The binder was a 79-residue minibinder, and its target was the stress-response A/B barrel domain-containing protein from Sulfoacidibacillus. It covered a surface built mainly from helical residues and a connecting loop, with the edge of a strand region at one end. That surface was mixed: prolines and small aliphatic side chains gave it greasy patches, while lysine, glutamine and histidine lay among them. All structures, and all verdicts on whether a mutation helped, hurt or did nothing, were computed; none was measured.

Target sequence: MVEHVVLIKWKADVSEAEKQHLLESLKALRDQIEGIQELRVGHNFSARSLGYDAGLVVTFADVESLSSYGPHPLHQKVAVRLNQAADLLALDFHPL

Starting binder sequence: SKKELEKKLLKLLKKFVREYIKDDPELSKKYKSKEALEKAIDKAVDVFKEILDEVIDEKGEEALIDLAKAFIKSFLNPQ

Predicted starting complex, target first:
């Protein structure tokens, strides 16, 4: 089991509509890409977040499924726009 | 034509992938063999073509070139 975590910090010129569109596009990937066990995305409500505005957590069965997700066309369609709109920080871990 | 623009963008994509990998020490190590590099380029072309098919009629050429550059960064350093 692999947990893929992405923290999202929006750039200054990104509209609220674009932010909402991108988060909804991420949410929709759960049903579009084989190998995703769970996917959760949401707005940060903490004050001590180093300026990060949103978070994504994706659960995969294994590293191979994570490795297939990265280059997947439907993920890249969202990821390209997300990278243009935000600074991203990611980490991957096996649950203890 | 749409088809000629797509061919141009895929050619540019291949050029950009080689340049991006060449300029990054870690990616240069990962893709040091010709076989590994060409495989990565072929995969990048396949994935980007699917993206282009969805947006090519909606964006100008300059925006599509910017999209190709953003795609390469995302594809080679996936989040």
């Amino acid at each position: 089991m692999v947990e893929h975590v992405v923290l999202i910090k929006w750039k200054a010129d990104v509209s609220e509509a674009e932010k909402q569109h991108l988060l909804e596009s991420l949410k929709a990937l759960r049903d579009q890409i084989e190998g995703i066990q769970e996917l959760r995305v949401g707005h940060n409500f903490s004050a001590r977040s180093l300026g990060y505005d949103a978070g994504l957590v994706v659960t995969f069965a294994d590293v191979e499924s994570l490795s297939s997700y990265g280059p997947h066309p439907l993920h890249q369609k969202v990821a390209v726009r997300l990278n243009q709109a935000a600074d991203l920080l990611a980490l991957d871990f096996h649950p203890l | 034509s749409k088809k000629e623009l797509e061919k141009k963008l895929l050619k540019l994509l291949k050029k950009f992938v080689r340049e991006y990998i060449k300029d990054d020490p870690e990616l240069s190590k990962k893709y040091k063999s010709k076989e590994a590099l060409e495989k990565a380029i072929d995969k990048a072309v396949d994935v980007f073509k699917e993206i282009l098919d969805e947006v090519i009629d909606e964006k100008g050429e300059e925006a599509l070139i910017d999209l190709a550059k953003a795609f390469i960064k995302s594809f080679l350093n996936p989040q």

In the starting model, helices 3 and 4 of the binder and its C-terminal tail made the contacts. From helix 3, binder Lys43 lay against target Pro71, Val47 against Pro73 and Gln76, Glu50 against Pro73, Ile51 against Gln76 and Lys77, and Glu54 paired with Lys77. From helix 4, binder Leu67 and Phe71 reached target Val80, Ala70 met Gln84, Ser74 hydrogen-bonded to Gln76, and Phe75 covered Pro71 and Gln76. In the tail, binder Pro78 touched target Gly70 and Gln79 reached Leu88. This design was the first incumbent.

**Trial 1: E54D**

The mutation shortened an acidic side chain on helix 3. Binder Glu54 had packed against target Lys77 and formed a salt bridge with it. In silico, the E54D variant's affinity improved over the incumbent, and Asp54 was carried forward. Both the packing and the salt bridge were kept in the new model. The negative charge opposite a lysine was evidently still suitable, but the contacts did not show why the shorter acid was preferred.

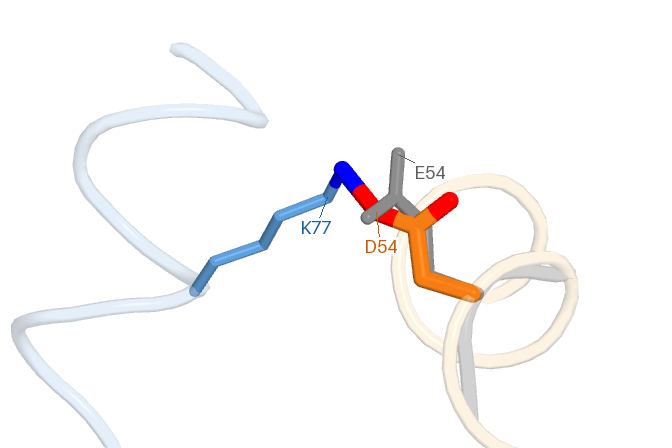
Close-up of E54D, with the old side chain in gray, the new one in orange and target residue Lys77 in blue. The close-ups each come from a single predicted structure, whose polar contacts are dashed; only those that persist from model to model count as bonds in the text.

**Trial 2: F75Y/Q79V**

Binder Phe75, near the end of helix 4, had covered target Pro71 and Gln76. Binder Gln79, the last residue, had packed on target Leu88, while its backbone hydrogen-bonded to His4 and His75. Upon F75Y/Q79V, the complex with the target was predicted to form more readily, and the pair entered the incumbent. Tyr75 kept both contacts of the phenylalanine. Val79 packed on Ala90 and retained the backbone bond to His75, though not the one to His4. Binder Ser74 gained a hydrogen bond to Asn83, while Asp54 lost its packing on Lys77. A nonpolar end residue probably suited the aliphatic strand surface better than glutamine, but the two mutations were not separated.

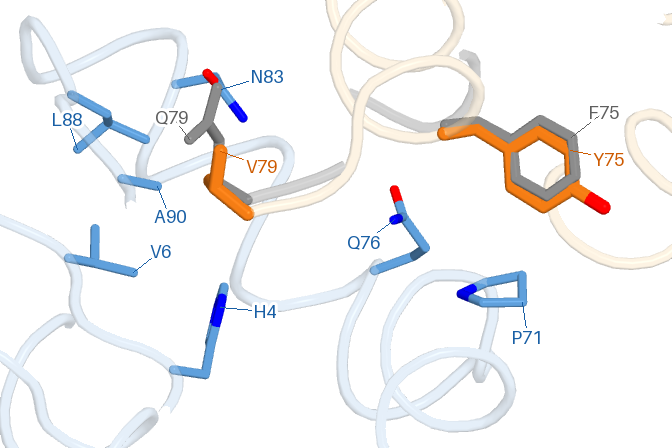
Close-up of F75Y and Q79V with target residues including Pro71, Gln76, Leu88 and Ala90.

**Trial 3: E50S/S74A**

Binder Glu50, on helix 3, had rested on target Pro73. Binder Ser74, on helix 4, had hydrogen-bonded to Gln76 and Asn83, made a further backbone bond to Gln76, and packed on Val80. Tagged E50S/S74A; the binder was now predicted to bind the target less readily, and the incumbent stood. Ser50 made only slight contact with Pro73. Ala74 kept the backbone bond to Gln76 and packed on Ala79, but its side chain could no longer hydrogen-bond. That loss of polarity was a likely contributor, although the share of each mutation was unknown.

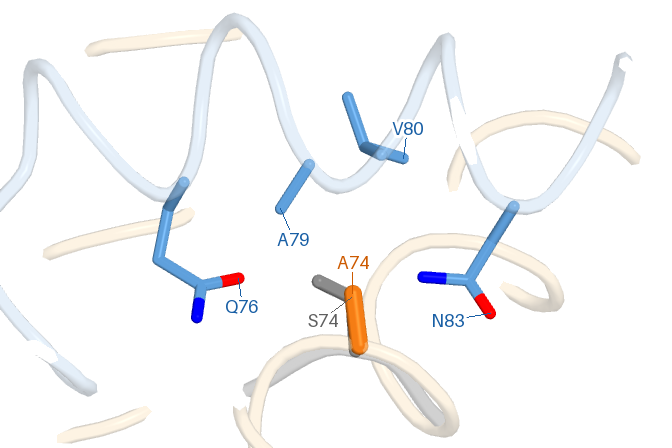
Close-up of S74A with target residues Gln76, Ala79, Val80 and Asn83.

**Trial 4: L67M/A70M**

Both positions lay on helix 4. Binder Leu67 had packed on target Val80, and the small Ala70 had packed on Gln84. The model said that L67M/A70M left the interface with the target about as strong as before, so the incumbent was retained. Met67 touched Val80 and Gln84 only lightly, whereas Met70 packed on Val80, Asn83 and Gln84. Contact weakened at one position and grew at the other, which may be why the predicted change was negligible.

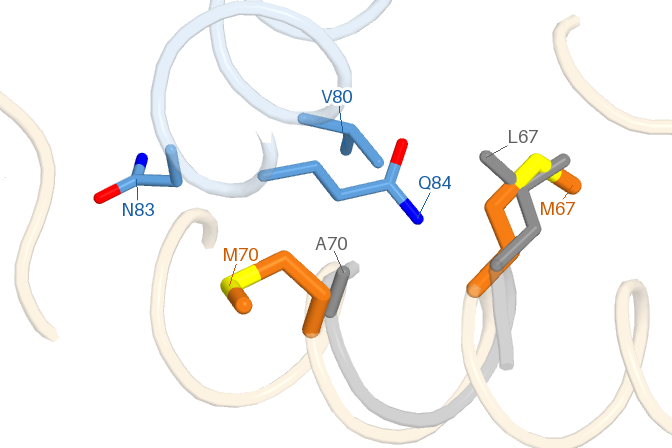
Close-up of L67M and A70M with target residues Val80, Asn83 and Gln84.

**Trial 5: V47L/S74L**

Binder Val47, on helix 3, had packed on target Pro73 and Gln76. Binder Ser74 had supplied its hydrogen bonds to Gln76 and Asn83. Annotation: V47L/S74L in the binder — computed to weaken binding to the target severely. The incumbent was unchanged. The model did not settle on a trustworthy placement, so no new contacts could be read. Leucine at 74 is larger than serine and cannot hydrogen-bond through its side chain, which may have mattered, but V47L was never tested apart from it.

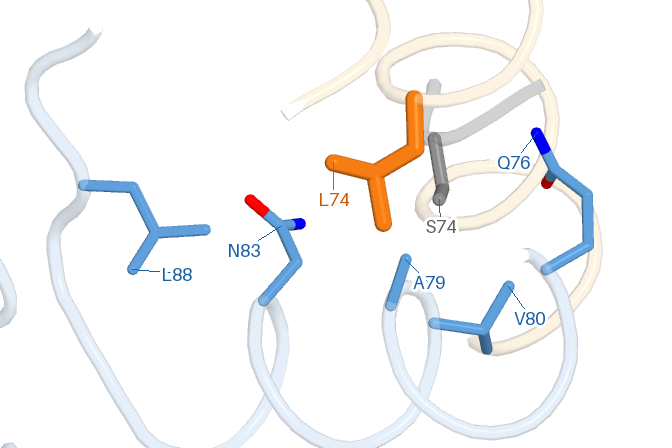
Close-up of S74L with target residues including Gln76, Val80 and Asn83.

**Trial 6: E50W/L67R/A70S**

In the incumbent, binder Glu50 lay on target Pro73, Leu67 on Val80 and Ala70 on Gln84. In silico, the E50W/L67R/A70S variant's affinity declined steeply relative to the incumbent, which was kept. The modelled contacts nevertheless looked plentiful. Trp50 packed on Pro73 and Leu74; Arg67 packed on Val80 and Gln84 and hydrogen-bonded to Gln84; and the side chain of Ser70 hydrogen-bonded to the backbone of Val80. Ser74 lost its bond to Asn83. The contacts did not account for so large a drop.

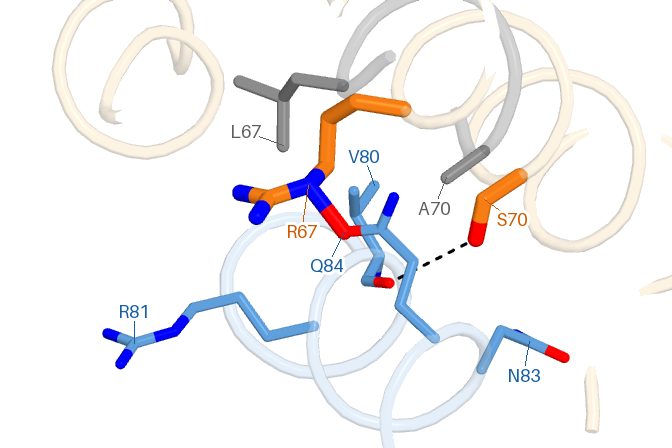
Close-up of L67R and A70S with target residues Val80, Arg81, Asn83 and Gln84.

**Trial 7: A70F/F71L/S74L**

Three helix 4 residues changed together. Binder Ala70 had packed on target Gln84, Phe71 on Gln76 and Val80, and Ser74 had hydrogen-bonded to Gln76 and Asn83. Upon A70F/F71L/S74L, the complex with the target was predicted to form far less readily, and the incumbent remained. No binding arrangement was modelled with confidence. The combination put bulk where alanine and serine had been and removed an aromatic ring, so a poorer fit was plausible, with no way to apportion the blame.

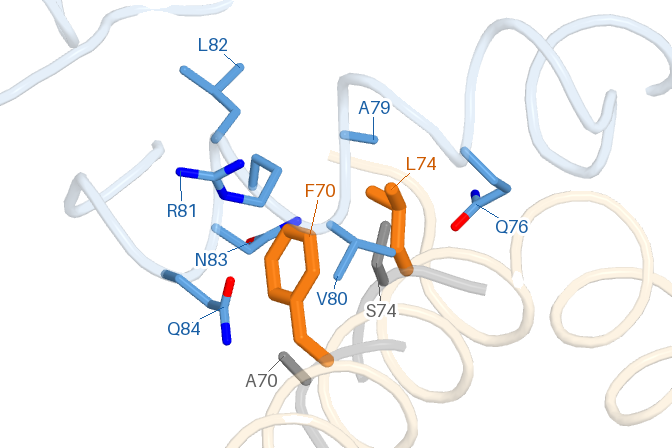
Close-up of A70F and S74L, with the variant laid onto the earlier design's pose, near target residues including Gln76, Val80, Asn83 and Gln84.

**Trial 8: E50I/L67Y**

Binder Glu50 had packed on target Pro73 from helix 3, and Leu67 on Val80 from helix 4. Tagged E50I/L67Y; the binder was now predicted to bind the target more readily, and both mutations were carried forward. Ile50 still packed on Pro73 and Tyr67 on Val80. Binder Asp54 regained its packing on Lys77, and Tyr75 added a backbone hydrogen bond to Gln76, while Ile51 let go of Gln76. An uncharged, nonpolar residue beside a proline was a reasonable gain, but the contribution of Tyr67 could not be separated from it.

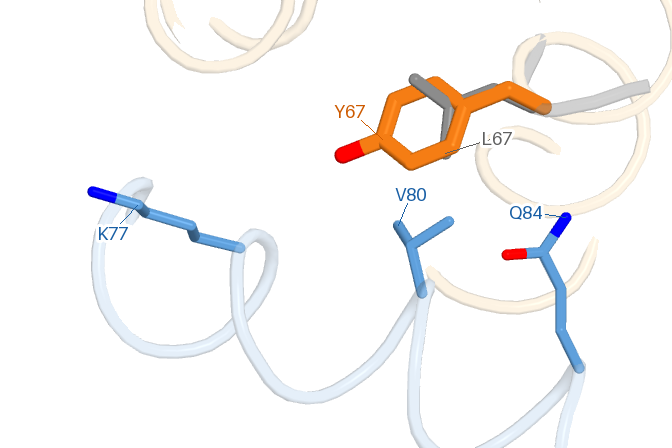
Close-up of L67Y with target residues Lys77, Val80 and Gln84.

**Trial 9: D54Q/S74R/P78Y**

Binder Asp54 had held its salt bridge with target Lys77. Ser74 had hydrogen-bonded to Gln76 and Asn83 and packed on Ala79 and Val80, and Pro78, in the tail, had packed on Gly70. The model said that D54Q/S74R/P78Y greatly weakened the interface with the target, and the incumbent was left as it was. The complex could not be placed reliably. Glutamine carries no charge to pair with lysine, which probably contributed, though the other two mutations may have cost as much or more.

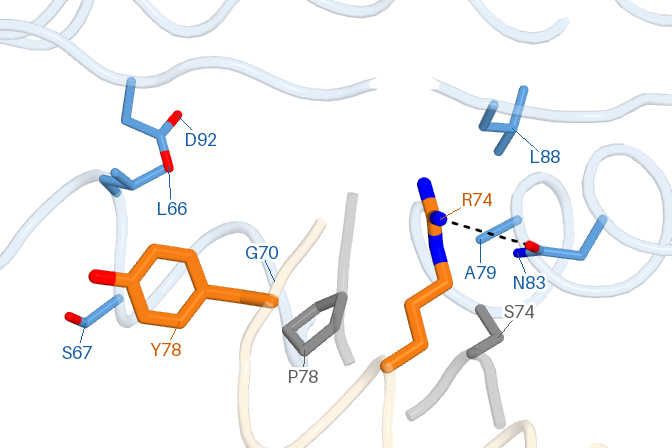
Close-up of S74R and P78Y with target residues including Gly70, Ala79, Asn83 and Leu88.

**Trial 10: L12K/I51V/K59E**

Binder Leu12, on helix 1, and Lys59, in a loop, had made no steady contact with the target. Ile51, on helix 3, had packed on target Pro73 and Lys77. Annotation: L12K/I51V/K59E in the binder — predicted to strengthen binding to the target. The trio became part of the incumbent. Glu59 formed a new salt bridge with Arg81, Val51 packed on Gln76 and Lys77, and Tyr67 now also packed on Arg81. Phe71 lost its contact with Gln76, and Tyr75 its backbone bond there. Lys12 still touched nothing on the target. The reversed charge at 59, now opposite an arginine, was the likeliest source of the gain, though it was not isolated.

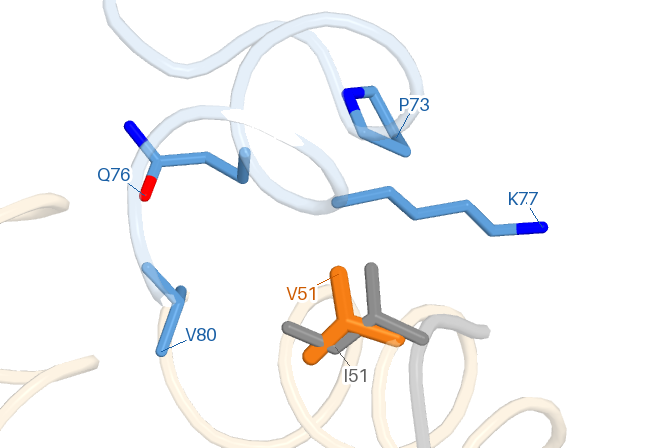
Close-up of I51V with target residues Pro73, Gln76, Lys77 and Val80.

**Trial 11: A70V/F71L**

Binder Ala70 had packed on target Gln84, and its neighbor Phe71 on Val80. In silico, the A70V/F71L variant's affinity fell far below that of the incumbent, which was kept. The model offered no dependable position for the altered binder. Leucine lacks the aromatic ring of phenylalanine, and that loss may have hurt, but the added bulk of Val70 was an equally open explanation.

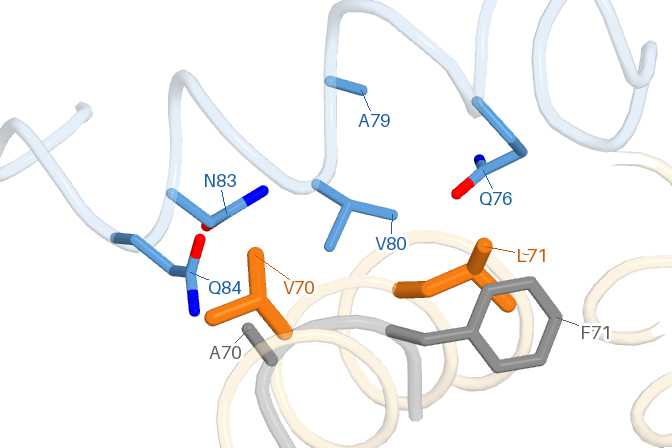
Close-up of A70V and F71L, with the variant laid onto the earlier design's pose, near target residues Gln76, Ala79, Val80, Asn83 and Gln84.

**Trial 12: E62D/Y75F/V79N**

Binder Glu62, on helix 4, had no steady target contact. Tyr75 had packed on target Pro71 and Gln76. Val79 had packed on Val6, Leu88 and Ala90, with a backbone hydrogen bond to His75. Upon E62D/Y75F/V79N, the complex with the target was predicted to form less readily, and the incumbent stood. Phe75 kept both tyrosine contacts and Asp62 remained out of reach, but Asn79 retained only Ala90. Ser74 also lost its backbone bond to Gln76, while Lys43 gained Pro71 and Phe71 gained Gln76. A polar residue among aliphatic ones was the most visible cost.

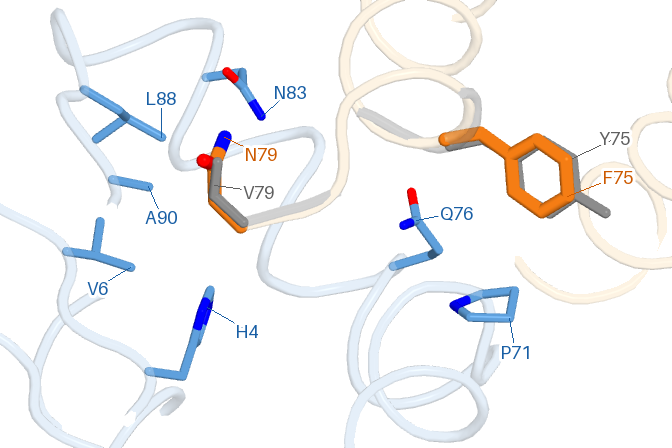
Close-up of Y75F and V79N with target residues including Val6, Pro71, Gln76, Leu88 and Ala90.

**Trial 13: D54Q/Y75V**

Binder Asp54 had formed its salt bridge with target Lys77, and Tyr75 had lain over Pro71 and Gln76. Tagged D54Q/Y75V; the binder was now predicted to bind the target far less readily, and the incumbent did not change. The pose was too uncertain to interpret. The pair removed a charge facing a lysine and an aromatic ring facing a proline; either loss, or both, could have been responsible.

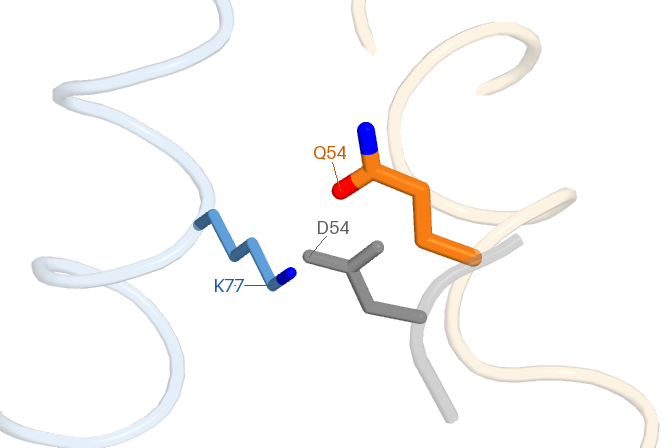
Close-up of D54Q with target residue Lys77.

**Trial 14: D46K**

Binder Asp46 sat on helix 3 but made no steady contact with the target. The model said that D46K left the interface with the target about as strong as before, and the incumbent was retained. Lys46 made no steady contact either. Even a full reversal of charge apparently mattered little at a position away from the target.

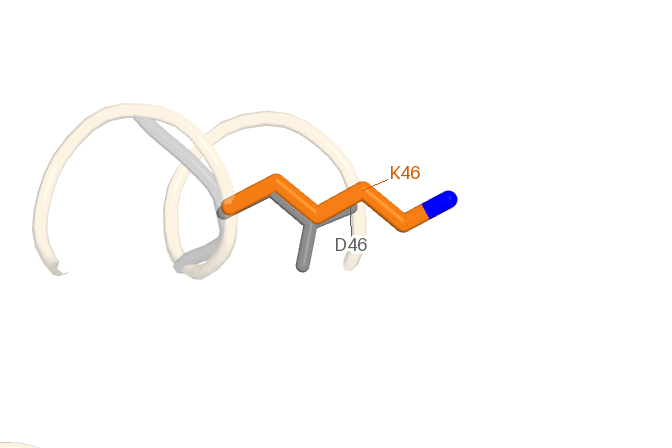
Close-up of D46K, with no target residue close enough to be drawn.

**Trial 15: D54Q/D66S**

Binder Asp54 had packed on target Lys77 and paired with it in a salt bridge. Asp66, on helix 4, had only grazed Gln84. Annotation: D54Q/D66S in the binder — expected to weaken binding to the target. The incumbent was kept. The side chain of Gln54 hydrogen-bonded to the backbone of Lys77 and still packed on that residue, but the salt bridge was gone. Ser66 grazed Gln84 much as the aspartate had. Losing the charge pair was the likelier cause, since the contact at 66 hardly changed.

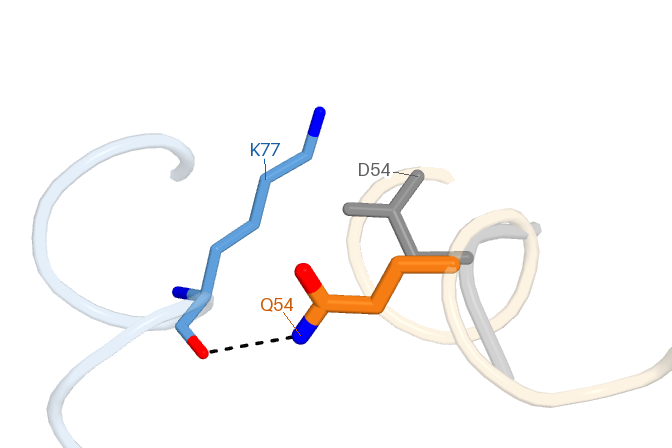
Close-up of D54Q with target residue Lys77.

**Trial 16: K7R**

Binder Lys7, on helix 1, had no steady contact with the target. In silico, the K7R variant's affinity was about on par with the incumbent, which remained in place. Arg7 was likewise clear of the target. The positive charge was preserved at a site that took no part in the interface, so little change was to be expected.

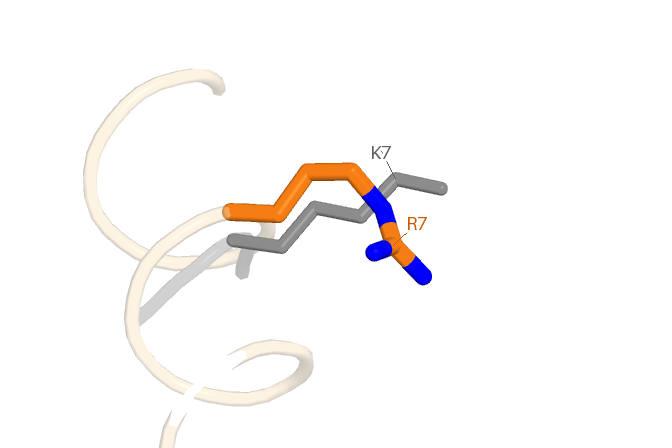
Close-up of K7R, with no target residue close enough to be drawn.

**Trial 17: V55E/F71L/V79R**

Binder Val55, on helix 3, had come only marginally near target Arg81. Phe71 had packed on Val80, and Val79 had packed on Val6, Leu88 and Ala90. Upon V55E/F71L/V79R, the complex with the target was predicted to form far less readily, and the incumbent was unchanged. No credible set of contacts emerged. A charged arginine was probably ill suited to the aliphatic surroundings of position 79, although the loss of Phe71 was a competing explanation.

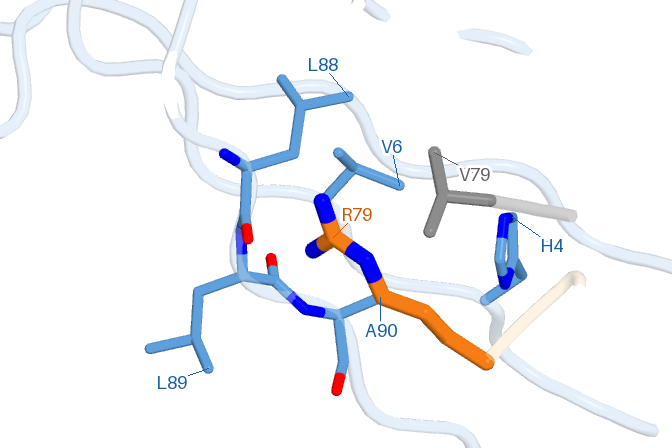
Close-up of V79R, with the variant laid onto the earlier design's pose, near target residues His4, Val6, Leu88, Leu89 and Ala90.

**Trial 18: F71I/P78V**

Binder Phe71 had packed on target Val80, and Pro78 on Gly70. Tagged F71I/P78V; the binder was now predicted to bind the target much less readily, and the incumbent stood. The modelling gave no firm placement. Isoleucine is nonpolar but not aromatic, so greasiness alone may not have been enough at 71; the change at Pro78 left that inference unproven.

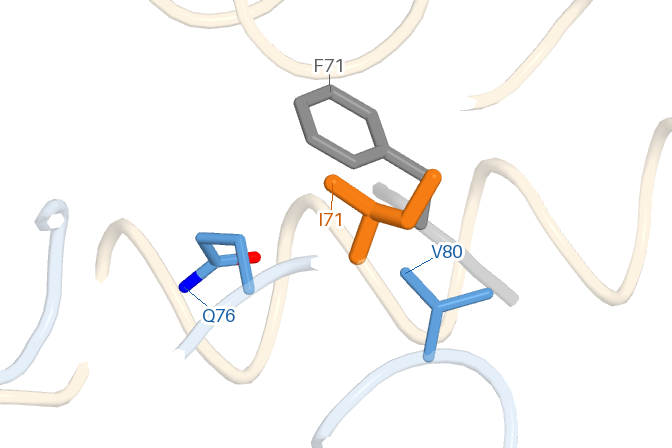
Close-up of F71I with target residues Gln76 and Val80.

**Trial 19: Y67H/Y75V/P78Q**

Binder Tyr67 had packed on target Val80 and Arg81, Tyr75 on Pro71 and Gln76, and Pro78 on Gly70. The model said that Y67H/Y75V/P78Q greatly weakened the interface with the target, and the incumbent was not replaced. The binder could not be positioned with any assurance. Three contacting residues had changed at once, including the aromatic one at 75, and the loss could not be assigned among them.

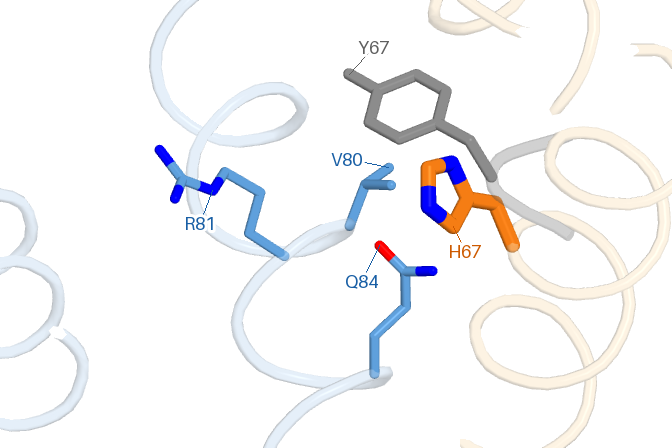
Close-up of Y67H with target residues Val80, Arg81 and Gln84.

**Final design and what the target favored**

The best design was the incumbent set in Trial 10. It carried L12K, E50I, I51V, E54D, K59E, L67Y, F75Y and Q79V, and was predicted to bind far better than the starting binder.

Final binder sequence: SKKELEKKLLKKLKKFVREYIKDDPELSKKYKSKEALEKAIDKAVDVFKIVLDDVIDEEGEEALIDYAKAFIKSYLNPV

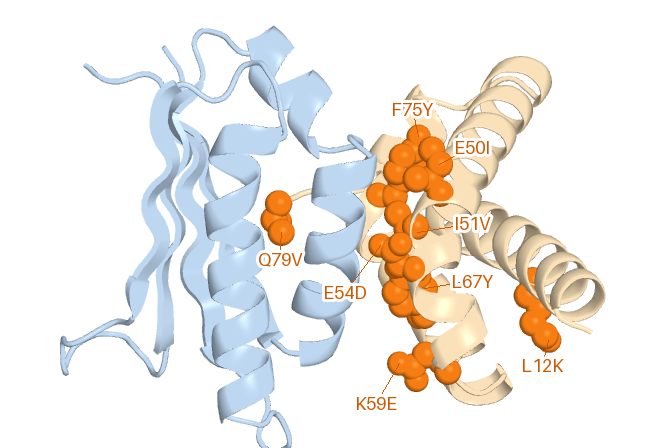
The whole final complex, with the target in pale blue, the binder in pale orange and the side chains that differ from the start shown as orange spheres.

The predictions favored a binder that matched the target's greasy patches and its basic residues separately. Opposite target Lys77, they favored an acid at binder position 54. Aspartate was preferred to glutamate in a direct test, and every variant with glutamine there lost, though always with companions. Glutamate at 59, facing Arg81, appeared in a winning trio.

Along helix 4, the predictions favored aromatic residues. Phe71 was best left alone, since leucine and isoleucine appeared only in steep losses. Tyrosine was favored at 67 and 75, while valine at 75 appeared only in steep losses; phenylalanine at 75 kept the same contacts, so the value of the hydroxyl stayed unsettled. Ser74, with its hydrogen bonds to Gln76 and Asn83, was best kept, because alanine, leucine and arginine all accompanied losses. Ala70 was safest small: methionine was tolerated, but phenylalanine and valine came with steep declines, as did serine, so size was not the whole story.

Near target Pro73, isoleucine at 50 was favored over glutamate, while serine and tryptophan came with losses. Valine served at 47 and 51. In the tail, Pro78 was best retained, and position 79 favored valine against Val6, Leu88 and Ala90, with asparagine and arginine best avoided. Positions 7 and 46, away from the target, were predicted to tolerate change but offered no gain. Most of these lessons rest on mutations made together, so single changes would be the clearest way to test them.